Student: What is the target, and where does the binder sit?

Tutor: It is a BlaI/MecI/CopY family transcriptional regulator from Bacteroidota. The site is a mostly helical surface in its C-terminal half, with hydrophobic side chains bordered by charged ones. All structures and binding outcomes here are computed, not measured.

Student: Here is the target sequence: MEALTKTEEKVMQILWAIRKGFVKDVIDGMPDPKPPYNTISSLIRILEKKGFVGHRAYGKTHEYFPTVSKLAYRKFTFQSFLTNYFEGSPEKVVSFMVNEEKLSADEIQRIVELLDKEEKPPKKTGHAD

And here is the starting 63-residue minibinder, our first working design: SLEGMTPTEQAKKEIFTALARALEKNKIEAPPAFVEAGREFFSPKMLEGMKKAIKKARFHVHQ

Structure prediction before any mutation:
Amino acid sequence: MEALTKTEEKVMQILWAIRKGFVKDVIDGMPDPKPPYNTISSLIRILEKKGFVGHRAYGKTHEYFPTVSKLAYRKFTFQSFLTNYFEGSPEKVVSFMVNEEKLSADEIQRIVELLDKEEKPPKKTGHAD
Amino acid sequence: SLEGMTPTEQAKKEIFTALARALEKNKIEAPPAFVEAGREFFSPKMLEGMKKAIKKARFHVHQ
């Protein structure tokens, strides 16, 4: 998966919101002043080449839809940032947070307790789901 | 019932809040998708490694 430019991401945000549409529908979702048709059409073509958008033909016109979900793209950008900045190292992430935020003993203890609870799947009913 | 978060969701929120503050304090520009959804995307492997590292920090502070 490739990273999107700001303009490419704006087109994807519109497509994710409307779920499918023609170039005109994407333009209608853009803020004023509306970009030219050929600008948006070219961006959608780039997004197809990047594997983010597919189409369905209606005669000579195409209806476009996302092929990568908004959630999948957000996950990709989050993981890419961790890889690029922290080398994917949990130790570097924690060291950065502790050094810059000075987590208190209570905060550290609370986080450990919460993470320990996750390792014990609730087989017994709590009175909550 | 609790309208609140599971223990894992609460831990992710606390970790992400600290990380976001540290990034902001250091003027590190994270991508918008990171800021909006970061706490939901910590992998189990990442969380386990962070748990170990946090436990080390706890022992230094607890003493």
């Amino acid at each position: 998966m490739e990273a999107l430019t700001k303009t490419e991401e704006k087109v994807m945000q519109i497509l994710w919101a409307i779920r499918k549409g023609f170039v005109k529908d994407v333009i209608d979702g853009m803020p004023d002043p509306k970009p030219p048709y050929n600008t948006i059409s070219s961006l959608i073509r780039i997004l197809e080449k990047k594997g983010f958008v597919g189409h369905r033909a209606y005669g000579k016109t195409h209806e476009y839809f996302p092929t990568v979900s908004k959630l999948a793209y957000r996950k990709f950008t989050f993981q890419s940032f961790l890889t690029n900045y922290f080398e994917g190292s949990p130790e570097k992430v924690v060291s950065f947070m502790v050094n810059e935020e000075k987590l208190s003993a209570d905060e550290i203890q609370r986080i450990v307790e919460l993470l320990d609870k996750e390792e014990k799947p609730p087989k017994k009913t709590g009175h909550a789901d | 019932s609790l309208e609140g978060m599971t223990p894992t969701e609460q831990a992710k929120k606390e970790i992400f809040t600290a990380l976001a503050r540290a990034l902001e304090k250091n003027k590190i520009e994270a991508p918008p998708a990171f800021v909006e959804a970061g706490r939901e995307f910590f992998s189990p492997k990442m969380l386990e490694g962070m748990k170990k590292a946090i436990k080390k920090a706890r022992f230094h502070v607890h003493q």

True or false: the binder mutant p.Glu14His would outperform it.

Tutor: False, it is predicted to underperform. Glu14, in binder helix 1, rests against target Ile111. The histidine mutant cannot be placed reliably on the target, so its contacts offer no explanation.

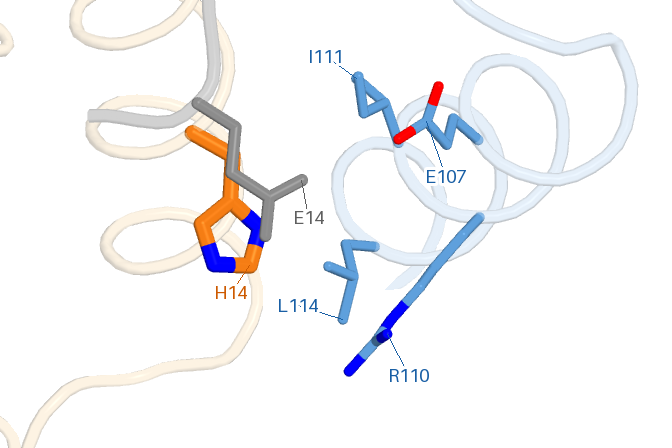
The p.Glu14His site, with the old side chain gray, the new one orange, and target Glu107, Arg110, Ile111 and Leu114 blue. Each close-up shows one of several predicted models, with close polar atoms joined by dashes; the description keeps to bonds found in a majority of the models.

Student: I need a binder at least as good as the working design. Does p.Ala33Asn clear that bar?

Tutor: Yes, and its predicted binding is far better, so the mutation stays. In the binder's loop, alanine contacts target Arg74 and Thr77, whereas asparagine only grazes Arg74. Elsewhere, binder Phe16 and Ala37 reach target Phe78, and the salt bridge to Arg74 passes from binder Glu36 to Glu40. The benefit may come from the binder settling differently.

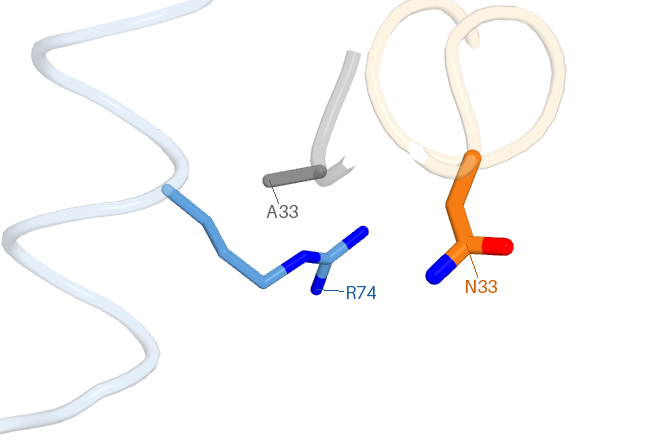
The p.Ala33Asn site beside target Arg74, with the old binder overlaid on the new pose.

Student: Which better describes p.Pro31Arg: a stronger binder than the working design, or a weaker one?

Tutor: A weaker one, as modelled. This loop proline lies against target Phe81. Arginine instead touches target Thr77 and forms a salt bridge with Glu9, which apparently cannot make up for the lost ring packing.

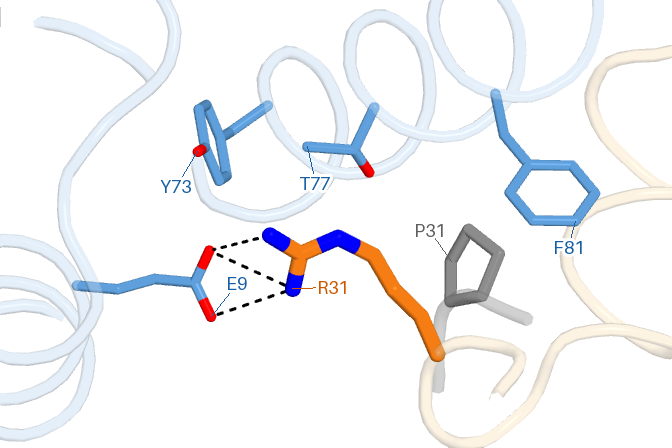
The p.Pro31Arg site with target Glu9, Tyr73, Thr77 and Phe81.

Student: What happens to binding if we go with p.Ile54Leu?

Tutor: It is predicted to improve, and the working design takes on Leu54. In binder helix 3, isoleucine meets target Val94 and Ile111; leucine keeps these and adds Ile108. Branching farther from the backbone may fit this hydrophobic patch better, and generally suits a helix.

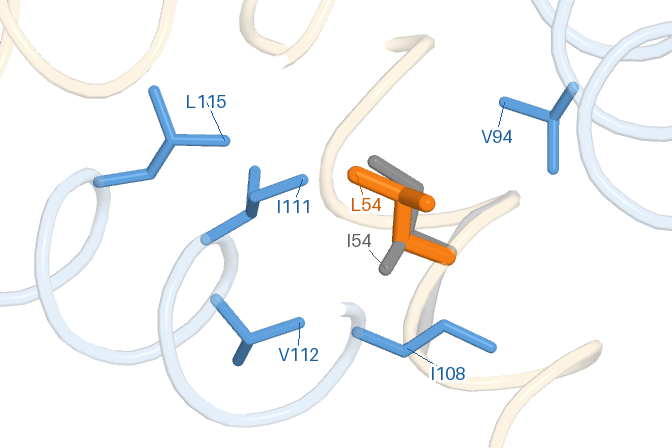
The p.Ile54Leu site among target Val94, Ile108 and Ile111.

Student: True or false: p.Gly38Phe would outperform the working design.

Tutor: False, it is expected to bind far worse. Gly38, in binder helix 2, hardly reaches target Phe78. Phenylalanine presses against it, but binder Phe16, Leu19 and Phe42 lose target Phe78, Phe86 and Leu82, respectively. Despite new contacts with target Arg74 and Ala105, the ring seems to crowd out useful packing.

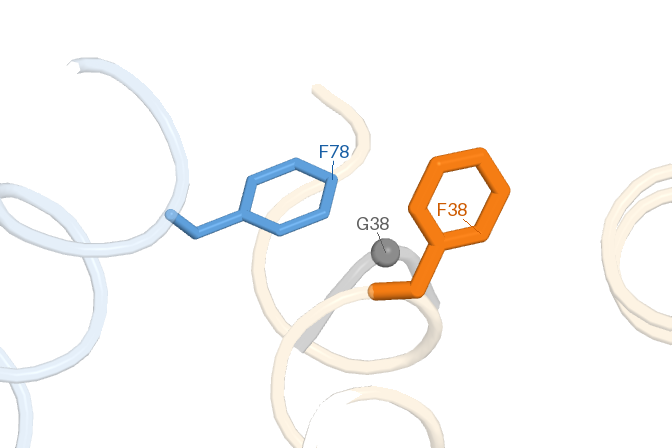
The p.Gly38Phe site beside target Phe78.

Student: Is p.Phe42Val at least as good as the working design?

Tutor: Yes, it surpasses it in predicted binding and is carried forward. This loop phenylalanine contacts target Phe78 and Leu82, while valine only brushes Phe78. Binder Ala18 gains target Met97, and binder Leu54 loses target Ile111. Less bulk may ease the fit, though the contacts do not clearly explain the gain.

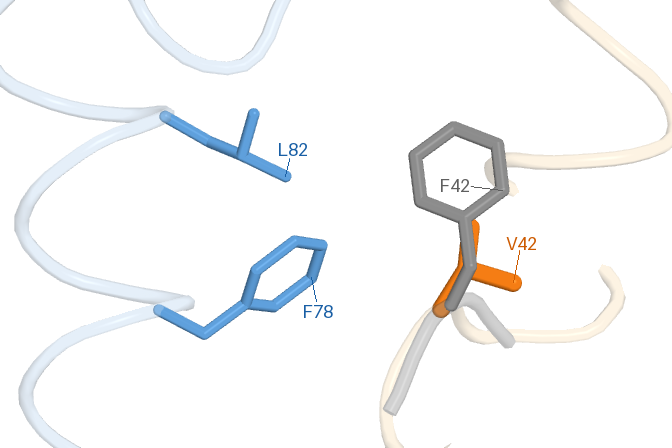
The p.Phe42Val site with target Phe78 and Leu82.

Student: Is p.Met46Ser a stronger binder or a weaker one?

Tutor: Neither; it is predicted to bind equivalently, so Met46 stays. In binder helix 3, methionine lies along target Gly88, Ser89 and Pro90. Serine just skims Pro90, suggesting that this packing is dispensable.

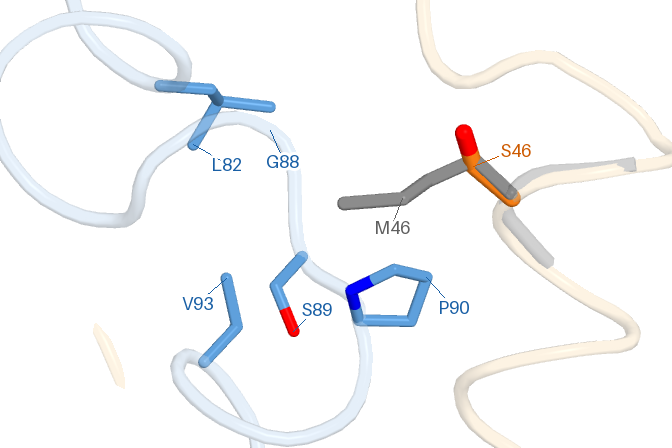
The p.Met46Ser site near target Gly88, Ser89 and Pro90.

Student: What happens to binding with p.Glu14Asp?

Tutor: It is roughly unchanged in the prediction, and Glu14 remains. In the working design, glutamate now forms a salt bridge with target Arg110 besides touching Ile111. The shorter aspartate keeps only Ile111, so the bridge appears to contribute little.

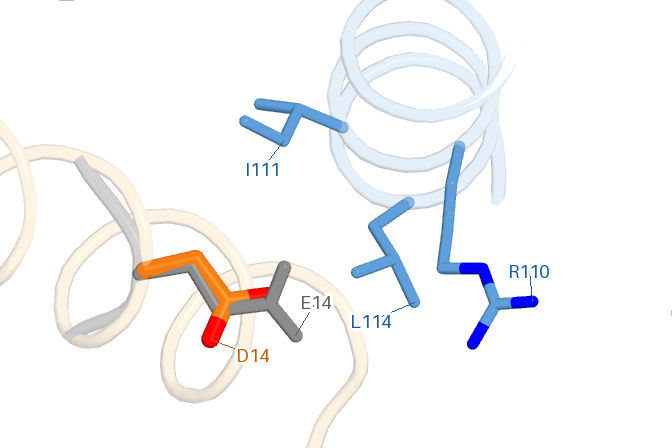
The p.Glu14Asp site with target Arg110, Ile111 and Leu114.

Student: True or false: p.Met50Ile would beat the working design.

Tutor: False, the two are predicted to tie, leaving Met50 in place. From binder helix 3, methionine covers target Pro90, Val93 and Val94. Isoleucine loses Val93, while binder Leu54 regains target Ile111, perhaps an even hydrophobic trade.

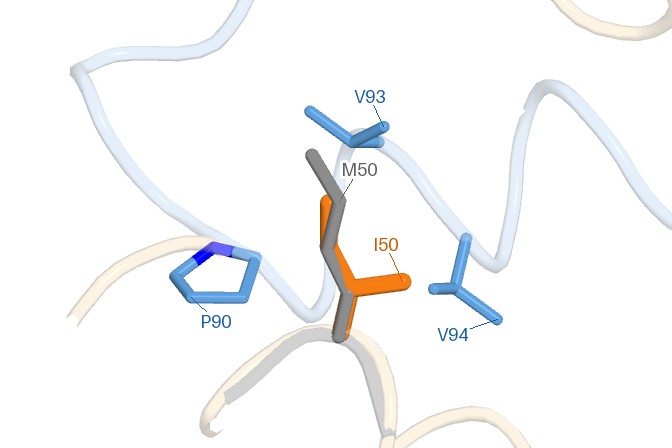
The p.Met50Ile site with target Pro90, Val93 and Val94.

Student: Does p.Gly38Phe clear the bar now that the binder carries Val42?

Tutor: No, its predicted binding falls short. The ring again turns glycine's glancing contact with target Phe78 into a full one, and binder Phe16 again loses that residue. Binder Leu19 and Met50 also lose target Met97 and Val93, respectively. Even with the smaller Val42, room seems limited.

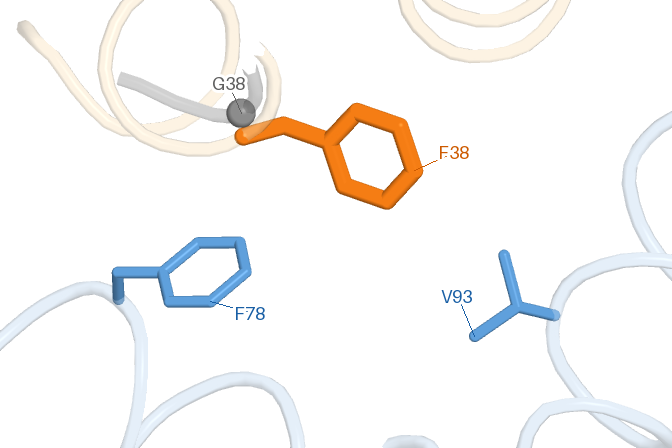
The p.Gly38Phe site with target Phe78 and Val93.

Student: Which describes p.Ala30Glu, stronger or weaker?

Tutor: Neither; computed binding is equivalent, so Ala30 is retained. Both side chains meet target Phe81 from the binder's loop, which may explain the tolerance, although binder Leu19 loses target Met97.

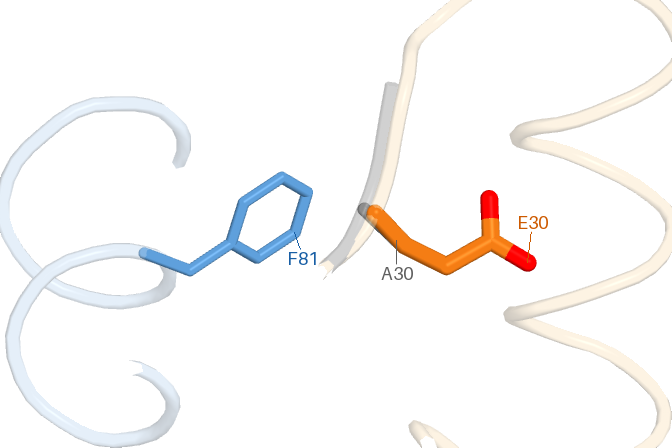
The p.Ala30Glu site beside target Phe81.

Student: What if we go with p.Glu29Trp?

Tutor: Predicted binding hardly moves, and Glu29 stays. This loop glutamate forms a salt bridge with target Lys6, whereas tryptophan only grazes target Phe81. Neither interaction seems to matter much.

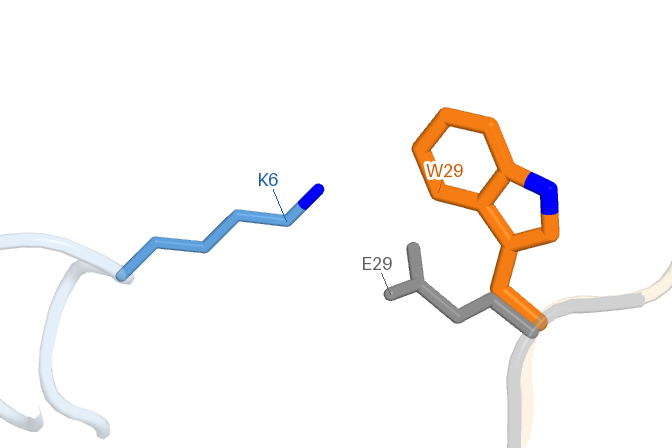
The p.Glu29Trp site with target Lys6.

Student: True or false: p.Gly49Met would outperform the working design.

Tutor: False, a tie is expected, so Gly49 remains. In binder helix 3, glycine scarcely reaches target Pro90, while methionine settles against it. Losses may offset that: binder Leu19 leaves target Met97, and binder Lys55 loses its salt bridge to target Asp116.

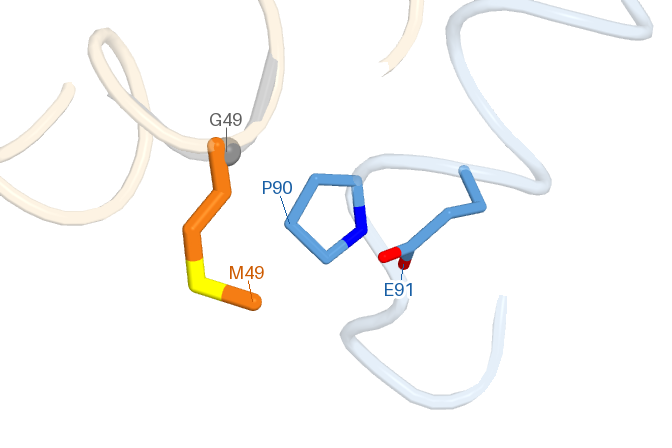
The p.Gly49Met site near target Pro90 and Glu91.

Student: I need to at least match the working design. Does p.Ile15Lys manage that?

Tutor: No, it is predicted to fall far short. Ile15, in binder helix 1, nestles against target Met97 and Ile111. Lysine keeps Ile111 and reaches target Leu115 but loses Met97. The likely cost is placing a charge among hydrophobic side chains, where it sheds water without gaining an acidic partner.

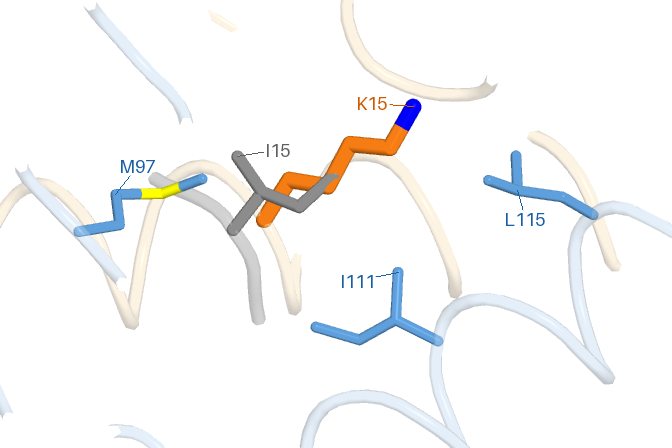
The p.Ile15Lys site among target Met97, Ile111 and Leu115.

Student: Is p.Phe41Gln stronger or weaker?

Tutor: Weaker, by prediction. Phe41, in binder helix 2, spans target Leu71, Arg74, Lys75 and Phe78. Glutamine keeps only Lys75 and Phe78, though binder Ala37 picks up Arg74. A polar amide probably cannot replace the ring's broad nonpolar face.

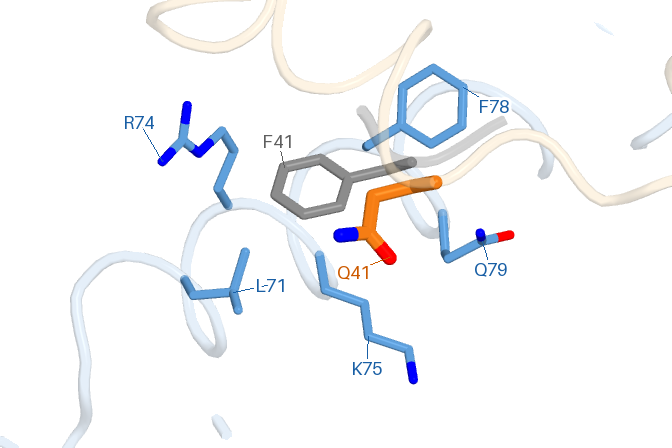
The p.Phe41Gln site with target Leu71, Arg74, Lys75 and Phe78.

Student: What does p.Met46Phe do to binding?

Tutor: Very little, as modelled, so it is not adopted. Phenylalanine keeps methionine's contacts with target Gly88, Ser89 and Pro90 and adds Leu82 and Val93, while binder Met50 loses Val93. Since serine also ties, this position seems indifferent to size.

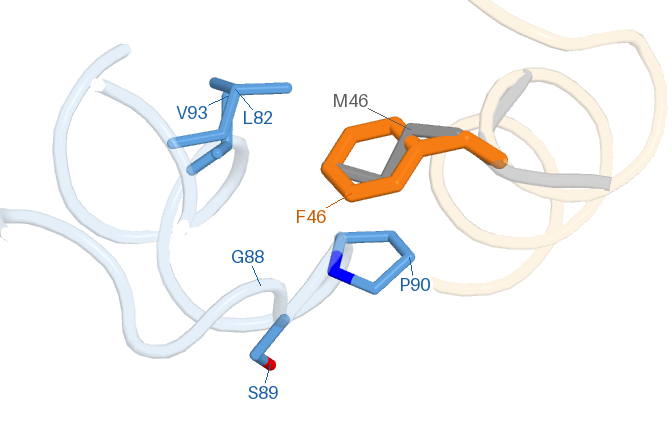
The p.Met46Phe site with target Leu82, Gly88, Ser89, Pro90 and Val93.

Student: True or false: p.Pro7Tyr would bind better than the working design.

Tutor: False, they are predicted to tie, and Pro7 stays. In binder helix 1, both residues contact target Leu114 and Lys117. Tyrosine also reaches target Pro122, apparently to little effect.

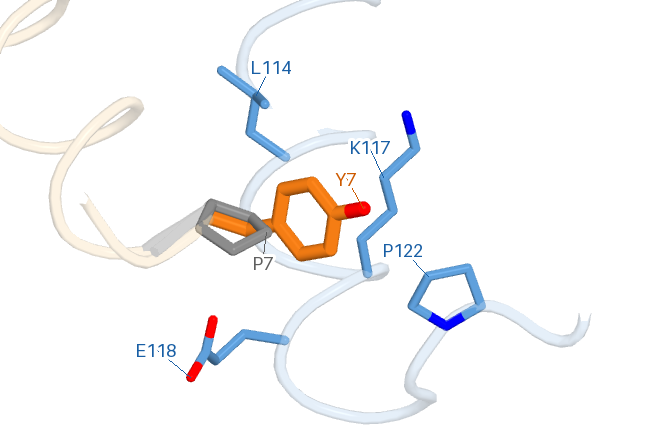
The p.Pro7Tyr site near target Leu114, Lys117 and Pro122.

Student: Which design ranks best overall?

Tutor: The one carrying p.Ala33Asn/p.Phe42Val/p.Ile54Leu. It is predicted to bind far better than the start, with a confidently modelled interface. Its sequence is: SLEGMTPTEQAKKEIFTALARALEKNKIEAPPNFVEAGREFVSPKMLEGMKKALKKARFHVHQ

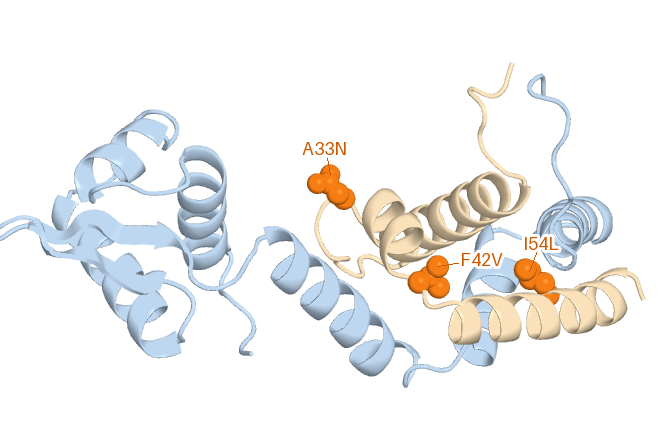
The final complex, with the target pale blue, the binder pale orange, and the side chains changed by p.Ala33Asn/p.Phe42Val/p.Ile54Leu as orange spheres.

Student: So what does this target want from a binder?

Tutor: The predictions favor well-fitted hydrophobic side chains: binder Ile15 against target Met97 and Ile111, aromatic binder Phe41 across target Leu71 and Phe78, and binder Leu54 against target Val94 and Ile108. Binder Leu19, Leu23 and Phe34 also line the modelled interface, though no mutant tests them. In the binder's loops, the predictions favor Pro31 against target Phe81, asparagine at 33 and the smaller valine at 42.

They tolerate the substitutions tried at binder positions 7, 29, 30, 46, 49 and 50, and either acidic residue at 14. They disfavor histidine at 14, arginine at 31, glutamine at 41 and, above all, lysine's charge at 15 or a bulky ring at 38.